Scientist: The target is an O-methyltransferase from Oscillatoriales: MDYLKFIEMLPQQYENWGTDSVKPCSDKFQEVLDRVQGTTTANLMQLINLAVSCLEPGEIYCEIGTYQGSSLIGALLDQGDRHAYGVDNFSEWDESSESYETLIENLTQFKVLDRVEFYNEDFERFLLDLRDRQPTPKVGVYFYDCAYDYRSQLIGLLFMKNFLADRALVIVNNGHWKTVQQAQKDFIAAHPECQAIAELSTVVGEATFGNGIQVLSWTSSSNNRYSAASEQNRDRQPVG

The starting nanobody, numbered sequentially along its chain, is: EVQLVESGGGLVQAGGSLRLSCVASGIIYRNSQQAWYRQPPGNERDWVATIQDDITVYADSVKGRFTVSRDNAKNTLYLQMNSLEPEDTATYYCWDAANRIWGQGTLVTVSS

Backbone model:
């Protein structure tokens, strides 16, 4: 995916960008909020939707923490035949079958079900099982919206990195939490492929970006040798 | 690669029953989401039913009349259709989400 294009275009998707009155220019995400239960915001759905629009052909959107589908639907609105992975085990409550049924109904209502590959399982198990896929999936946009303890956050990054496309975007919810920040800091310190490129915070008194959104770029080590910026020759040393 | 082949369609009178089968020729991933869709003549493709990990979900129009099931040993997805109505007339397609593949369809015609 083209994360340089994503960053350039991101402010243009919003009215009142950089203020506590920020909202998407499009009203299409309000219908999702009206029909689908969840804690996501229109601003987050617009951010993910733009990221998905920047996918290269054959690249996948992957979401950990789908719940009843609001962010997954938001990601896929007006995206044509782009494909998504969704993962949730619904284990936080004794409602797993009802939540799965509601998810399927919501995906059907928004006509995105046939573009979604959903996994009703633990995300660590999903990431281990993904290794057996042929061909190996290329994840261009990764959204982590699950457990925010340090261990889960770090596993979500460490295990997913092997499936990221040569250039990818990693979006992490709950960026306000110290455990989330520390996991990202430690991951970035160990991985020159990964850079923090945006942080989107909630303004006091407004649910602008919920609990904070962290946006990371990924550029594979082989791709780094020729494009530490997207225009570098592939035979050059990584810029680093 | 993987192919999906539907069978069991045909002409049936209203109130009758049919059982559709979808046989996969290739790898179906464990816990893959599989579904039935139908396309009525001159209309868009509509979702009918989904199965994953023995959890089943049905469109309101077919609840209580249709049952989806799976035999993993035979790589076969089934749709048992009971109490058929003329409005059930459509080409029925199976779908495998993990392989992102449709079958070619099987025609069901329900006469009054």
């Amino acid at each position: 995916m083209d994360y340089l294009k994503f960053i350039e275009m991101l402010p243009q998707q919003y009215e009142n960008w950089g203020t506590d009155s920020v909202k998407p220019c499009s009203d299409k995400f309000q219908e999702v909020l009206d029909r689908v239960q969840g804690t996501t915001t229109a601003n987050l759905m617009q951010l993910i939707n733009l990221a998905v629009s920047c996918l290269e052909p054959g690249e996948i959107y992957c979401e950990i923490g789908t719940y009843q589908g609001s962010s997954l639907i938001g990601a896929l609105l007006d995206q044509g035949d782009r494909h998504a992975y969704g993962v949730d085990n619904f284990s936080e409550w004794d409602e797993s079958s009802e939540s799965y049924e509601t998810l399927i109904e919501n995906l059907t209502q928004f006509k995105v079900l046939d573009r979604v590959e959903f996994y009703n399982e633990d995300f660590e198990r999903f990431l281990l099982d993904l290794r057996d896929r042929q061909p190996t999936p290329k994840v261009g946009v990764y959204f982590y919206d699950c457990a925010y303890d340090y261990r889960s956050q770090l596993i979500g990054l460490l295990f997913m990195k092997n499936f990221l496309a040569d250039r990818a975007l990693v979006i992490v919810n709950n960026g306000h939490w110290k455990t989330v920040q520390q996991a990202q800091k430690d991951f970035i310190a160990a991985h020159p492929e990964c850079q923090a490129i945006a942080e989107l915070s909630t303004v006091v008194g407004e649910a602008t970006f919920g609990n904070g959104i962290q946006v990371l770029s990924w550029t594979s080590s082989s791709n780094n040798r020729y494009s530490a910026a997207s225009e570098q020759n592939r035979d050059r040393q990584p810029v680093g | 690669e993987v192919q999906l082949v539907e069978s069991g369609g045909g002409l049936v009178q209203a109130g009758g029953s049919l059982r559709l089968s979808c046989v996969a020729s290739g790898i179906i991933y464990r816990n893959s989401q599989q579904a039935w869709y139908r396309q009525p003549p001159g209309n868009e493709r509509d979702w009918v039913a989904t199965i994953q990990d023995d959890i089943t979900v049905y469109a309101d129009s077919v609840k209580g009349r249709f049952t989806v099931s799976r035999d993993n040993a035979k790589n076969t997805l089934y749709l048992q259709m009971n109490s058929l109505e003329p409005e059930d007339t459509a080409t029925y397609y199976c779908w495998d989400a993990a392989n992102r593949i449709w079958g070619q369809g099987t025609l069901v015609t329900v006469s009054s």

Colleague: All structures and outcomes here are computed predictions, and none has been confirmed by experiment.

Scientist: What happens in the first trial, which changes the binder's isoleucine 55 to lysine?

Colleague: Ile55, in CDR2, rests against target Tyr100. Predicted binding is improved, and this becomes the current lead. Lys55 keeps that contact, although binder Tyr29 and Arg100 lose hydrogen bonds. The contacts don't explain the gain, but a positive charge may suit a helix carrying target Glu101 and Glu105.

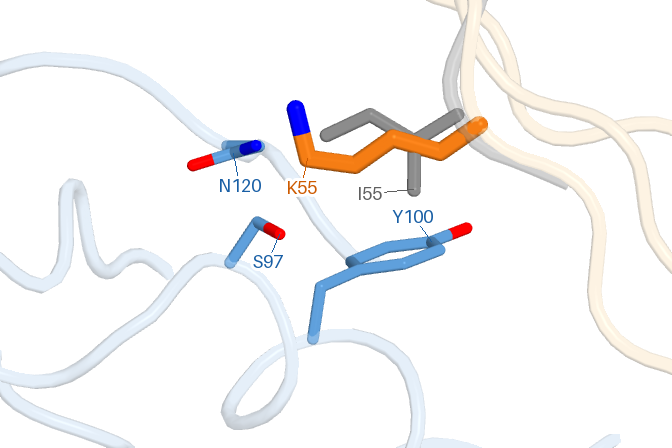
Isoleucine 55 to lysine, with the old side chain gray, the new one orange, and target Ser97, Tyr100 and Asn120 blue. Dashes in these pictures mark polar contacts in a single prediction; the text follows the consensus of the predictions, so the two can differ.

Scientist: And arginine 100 to glycine, in the binder's CDR3?

Colleague: Arg100 lies against target His83. The mutant ranks far lower than the current lead. Glycine makes no lasting contact, so the likely cost is lost packing, perhaps with a floppier loop.

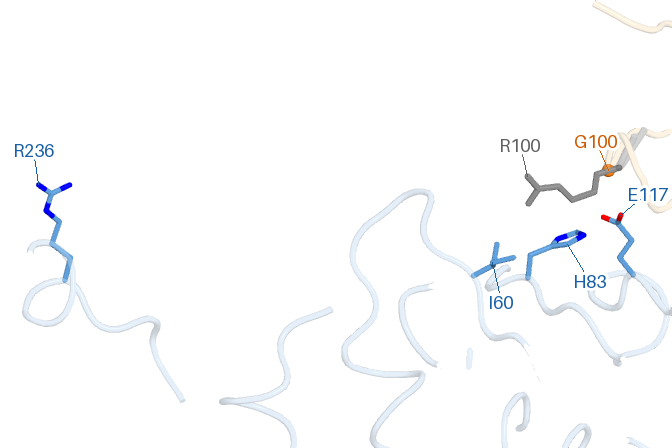
Arginine 100 to glycine, with target Ile60, His83, Glu117 and Arg236.

Scientist: What about alanine 97 to aspartate, in the same loop?

Colleague: Ala97 sits against target Glu117. Predicted binding is greatly reduced. No reliable bound arrangement emerges, so there are no new contacts to read. An acid placed beside that glutamate would plausibly be repelled.

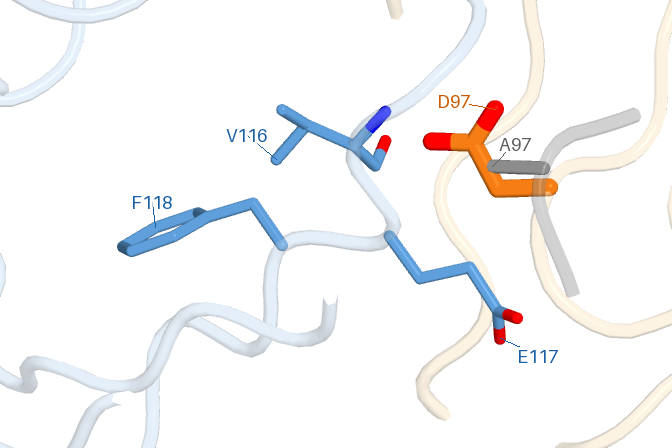
Alanine 97 to aspartate, with target Val116, Glu117 and Phe118.

Scientist: How does arginine 100 to asparagine fare?

Colleague: This again replaces the side chain touching target His83, and the design ranks lower. Asn100 still meets His83, and the backbone of binder Ala98 gains a hydrogen bond to target Arg133. Those contacts leave the drop unexplained, though arginine's length or charge may matter.

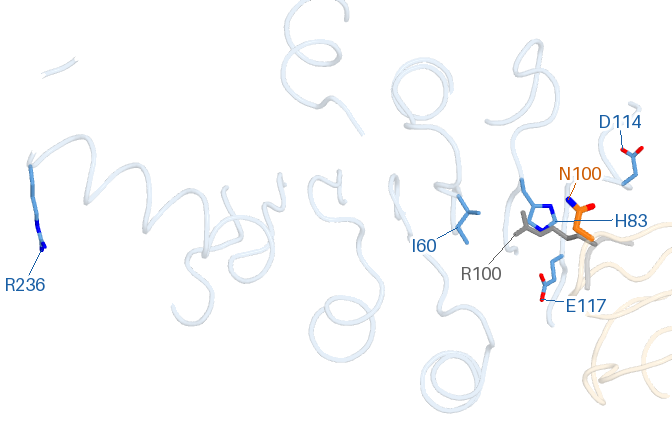
Arginine 100 to asparagine, with target Ile60, His83, Asp114 and Glu117.

Scientist: What does valine 57 to tyrosine do in CDR2?

Colleague: Val57 nestles against Tyr100, Glu101 and Ile104 on the target helix. Predicted binding is sharply reduced. Tyr57 touches target Ser97 and Tyr100 and hydrogen-bonds to Asn120. Binder Tyr29 and Gln33 gain contacts, but Gln52 loses target Tyr100 and Trp47 loses target Thr108. The ring seems too bulky for valine's place and shifts the whole binder.

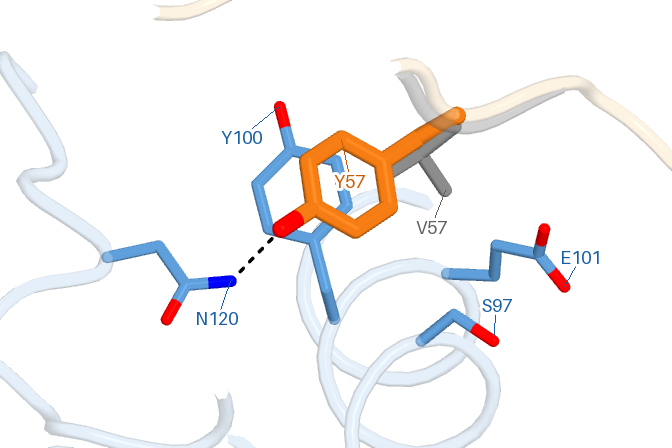
Valine 57 to tyrosine, with the old binder overlaid on the new pose, beside target Ser97, Tyr100, Glu101 and Asn120.

Scientist: And glutamine 33 to threonine, in CDR1?

Colleague: Gln33 grazes target Tyr100, Ile104, Leu113, Val116 and Phe118. This one ranks lower. Thr33 brushes only Phe118, although binder Lys63 gains a salt bridge to target Glu101 and Arg100 a hydrogen bond to target His83. Threonine is probably too short to fill the space glutamine spans.

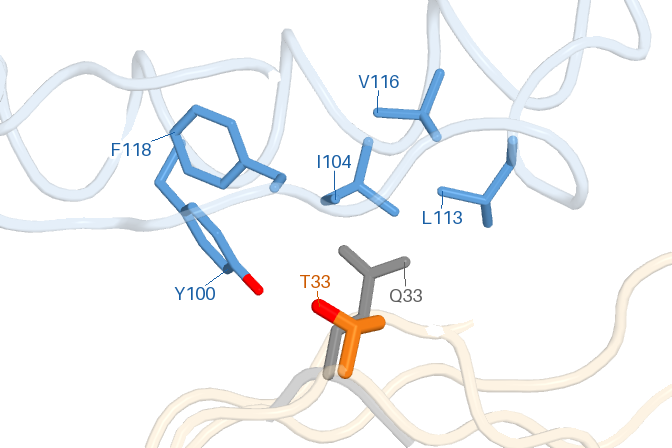
Glutamine 33 to threonine, with target Tyr100, Ile104, Leu113, Val116 and Phe118.

Scientist: What comes of threonine 50 to asparagine?

Colleague: Thr50, in CDR2, has only faint contact with target Tyr100, Ile104 and Leu113. Predicted binding is essentially unchanged, so threonine stays. Asn50 hydrogen-bonds to Tyr100 and presses on Ile104, while binder Lys63 pairs with target Glu101. The cost of taking an amide out of water may offset these gains.

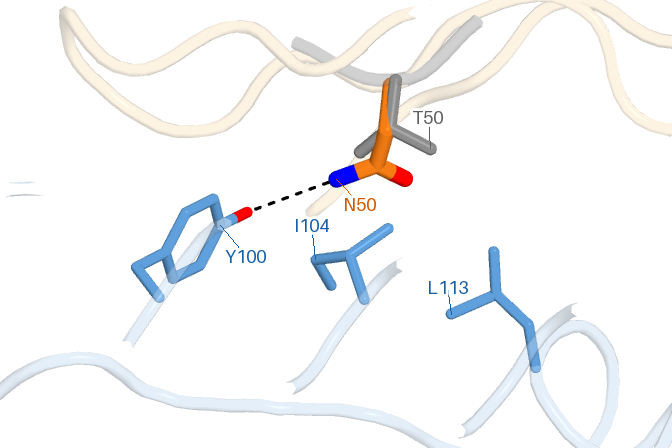
Threonine 50 to asparagine, with target Tyr100, Ile104 and Leu113.

Scientist: How about tyrosine 29 to arginine, in CDR1?

Colleague: Tyr29 leans on target Arg133. The mutant ranks higher and becomes the current lead. Arg29 forms a salt bridge with target Glu117 and a hydrogen bond with Tyr119. Binder Gln33 and Arg100 gain hydrogen bonds to the target's Phe118 backbone and His83, respectively, while Asn31 loses its bond to target Glu121. Together, the gains appear to outweigh having Arg133's positive charge close to Arg29.

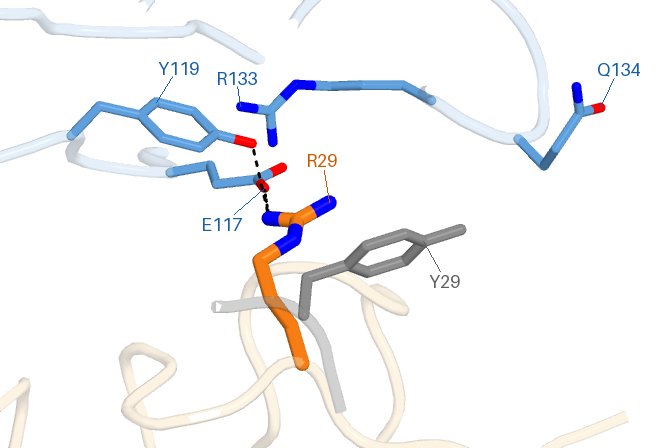
Tyrosine 29 to arginine, with target Glu117, Tyr119, Arg133 and Gln134.

Scientist: Back in CDR2, what follows from lysine 55 to asparagine?

Colleague: In the current lead, Lys55 lies along target Ser97 and Tyr100. Predicted binding is reduced. Asn55 retains only Tyr100, and binder Gln33 loses its bond to target Phe118, though Thr50 settles against target Ile104. Lysine's reach, its charge or both probably help.

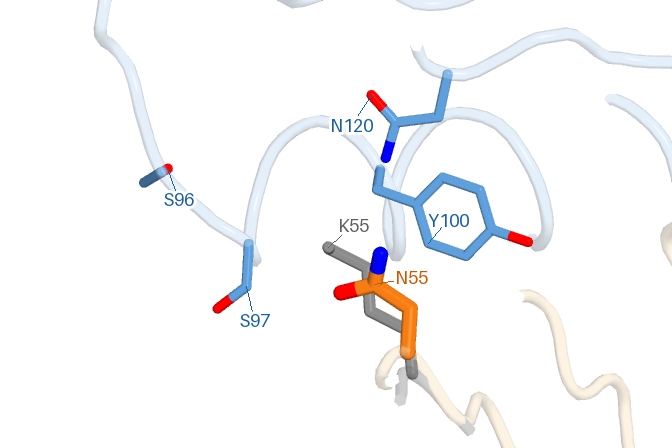
Lysine 55 to asparagine, with target Ser96, Ser97, Tyr100 and Asn120.

Scientist: And lysine 55 to aspartate?

Colleague: Starting from the same contacts with target Ser97 and Tyr100, this design ranks far lower. Asp55 also keeps only Tyr100, and the Gln33 bond goes again, while binder Asn31 regains its bond to target Glu121. Aspartate and asparagine are similar in size, so the steeper fall suggests that this acidic region disfavors negative charge.

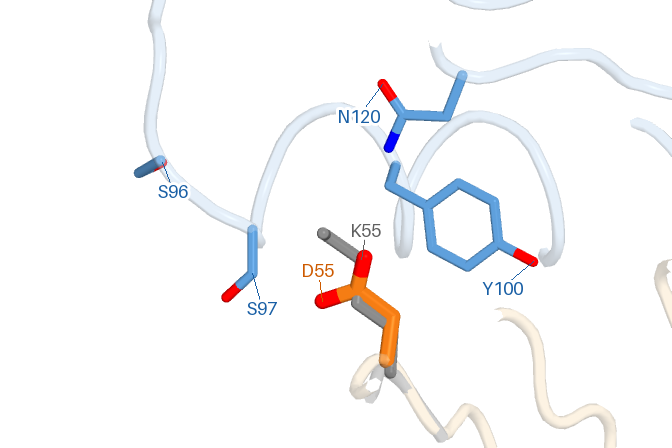
Lysine 55 to aspartate, with target Ser96, Ser97, Tyr100 and Asn120.

Scientist: What is the effect of alanine 97 to serine, in CDR3?

Colleague: Ala97 abuts target Glu117. The mutation leaves predicted binding about the same and isn't kept. The serine only skims target His83, Val116 and Glu117. Binder Arg29, Gln33 and Thr50 gain packing, but Gln33 loses its bond to target Phe118. A small, uncharged residue seems sufficient here.

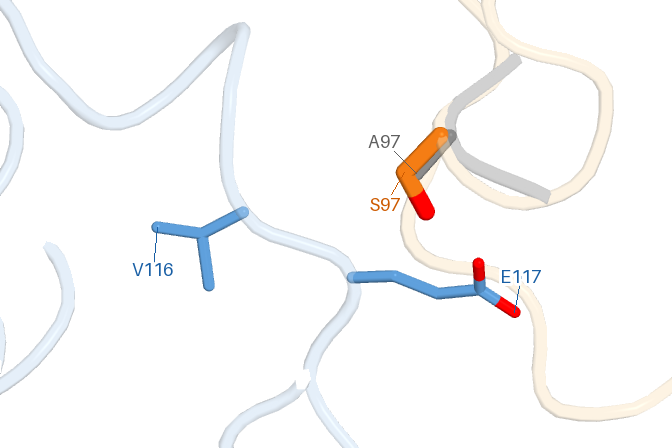
Alanine 97 to serine, with target Val116 and Glu117.

Scientist: What about arginine 29 to phenylalanine?

Colleague: Arg29 pairs with target Glu117 and bonds to Tyr119, close to Arg133. With phenylalanine, predicted binding is reduced. Phe29 finds no stable partner, presumably because its nonpolar ring can replace neither the salt bridge nor the hydrogen bond.

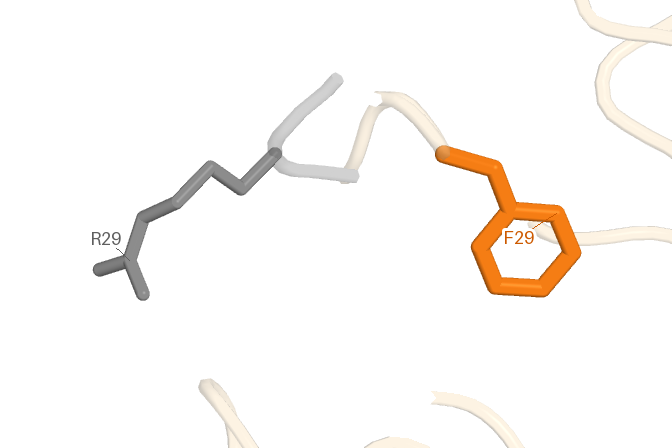
Arginine 29 to phenylalanine, with the old binder overlaid on the new pose and no target residue near enough to draw.

Scientist: How does alanine 98 to tyrosine do?

Colleague: Ala98, in CDR3, just reaches target Glu117. Predicted binding is improved, making this the current lead. Tyr98 lies against target Arg133, bonds to it through its own backbone, and hydrogen-bonds to the backbone of target Gln134. Binder Arg29 also no longer sits close to Arg133. The large, polar ring probably helps by engaging a loop beyond the reach of alanine's side chain.

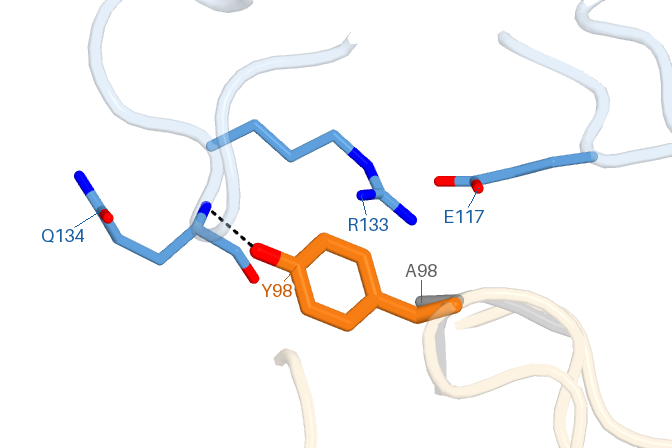
Alanine 98 to tyrosine, with target Glu117, Arg133 and Gln134.

Scientist: And isoleucine 28 to leucine, in CDR1?

Colleague: Ile28 has no persistent contact with the target. The design ranks about level with the current lead, so isoleucine remains. Leu28 makes none either, which likely explains why the swap matters so little.

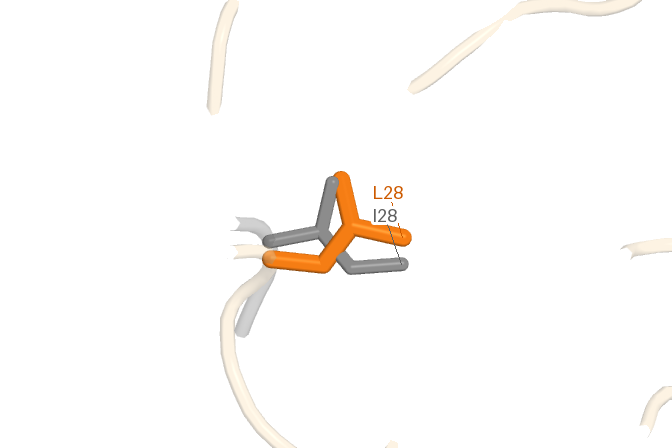
Isoleucine 28 to leucine, with no target residue near enough to draw.

Scientist: What happens with arginine 29 to serine?

Colleague: With Tyr98 in place, Arg29 only brushes target Tyr119. Predicted binding is roughly unchanged, and arginine stays. Ser29 has no lasting target contact. Arginine's earlier salt bridge is already absent from the current lead, so there is apparently little left to lose.

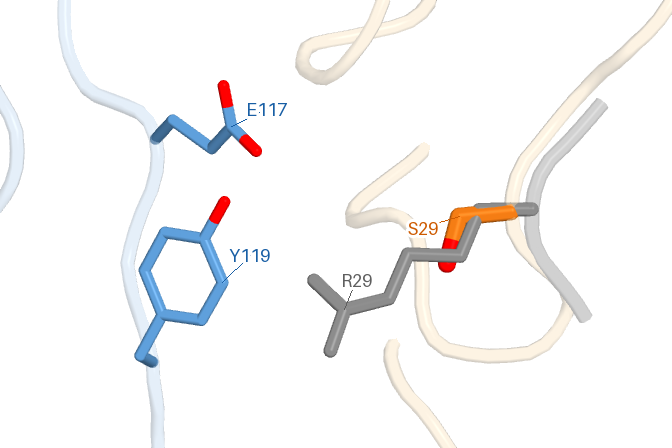
Arginine 29 to serine, with target Glu117 and Tyr119.

Scientist: Which design comes out best overall?

Colleague: The one combining isoleucine 55 to lysine, tyrosine 29 to arginine and alanine 98 to tyrosine. It ranks far higher than the start, and its interface is predicted with confidence. Its sequence is: EVQLVESGGGLVQAGGSLRLSCVASGIIRRNSQQAWYRQPPGNERDWVATIQDDKTVYADSVKGRFTVSRDNAKNTLYLQMNSLEPEDTATYYCWDAYNRIWGQGTLVTVSS

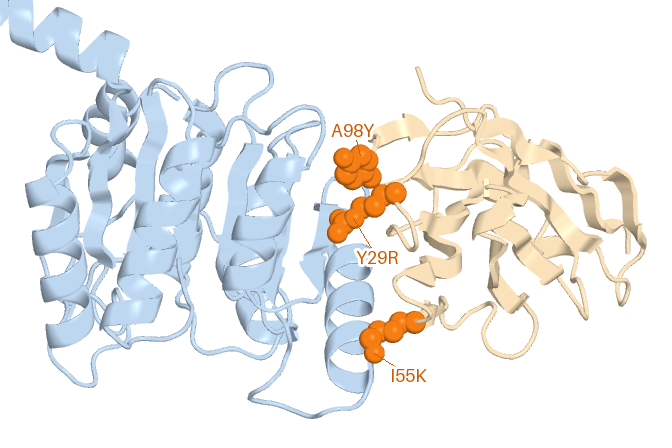
The final complex, with the target pale blue, the binder pale orange and the side chains that differ from the start as orange spheres.

Scientist: So what does this target want from a binder?

Colleague: Along the target helix, the predictions favor a long, positive Lys55 against Tyr100 and a compact Val57 against Tyr100, Glu101 and Ile104. Binder Trp47 covers target Ile104, Thr108 and Leu113, Gln52 bonds to target Tyr100, and Lys63 pairs with target Glu101 and Glu105. Binder Tyr37, Trp95 and Trp102 gather around target Asp114. No trial tests those supporting residues.

On the target's strands, the predictions favor Gln33 reaching the backbone of Val116 and Phe118, a small neutral residue at binder position 97 beside Glu117, and Arg100 against His83. Binder Tyr98 suits the target loop at Arg133 and Gln134, and once it is present, serine does about as well as arginine at position 29.

They disfavor aspartate at binder positions 55 and 97, a bulky ring at 57, and shorter side chains at 33, 55 and 100.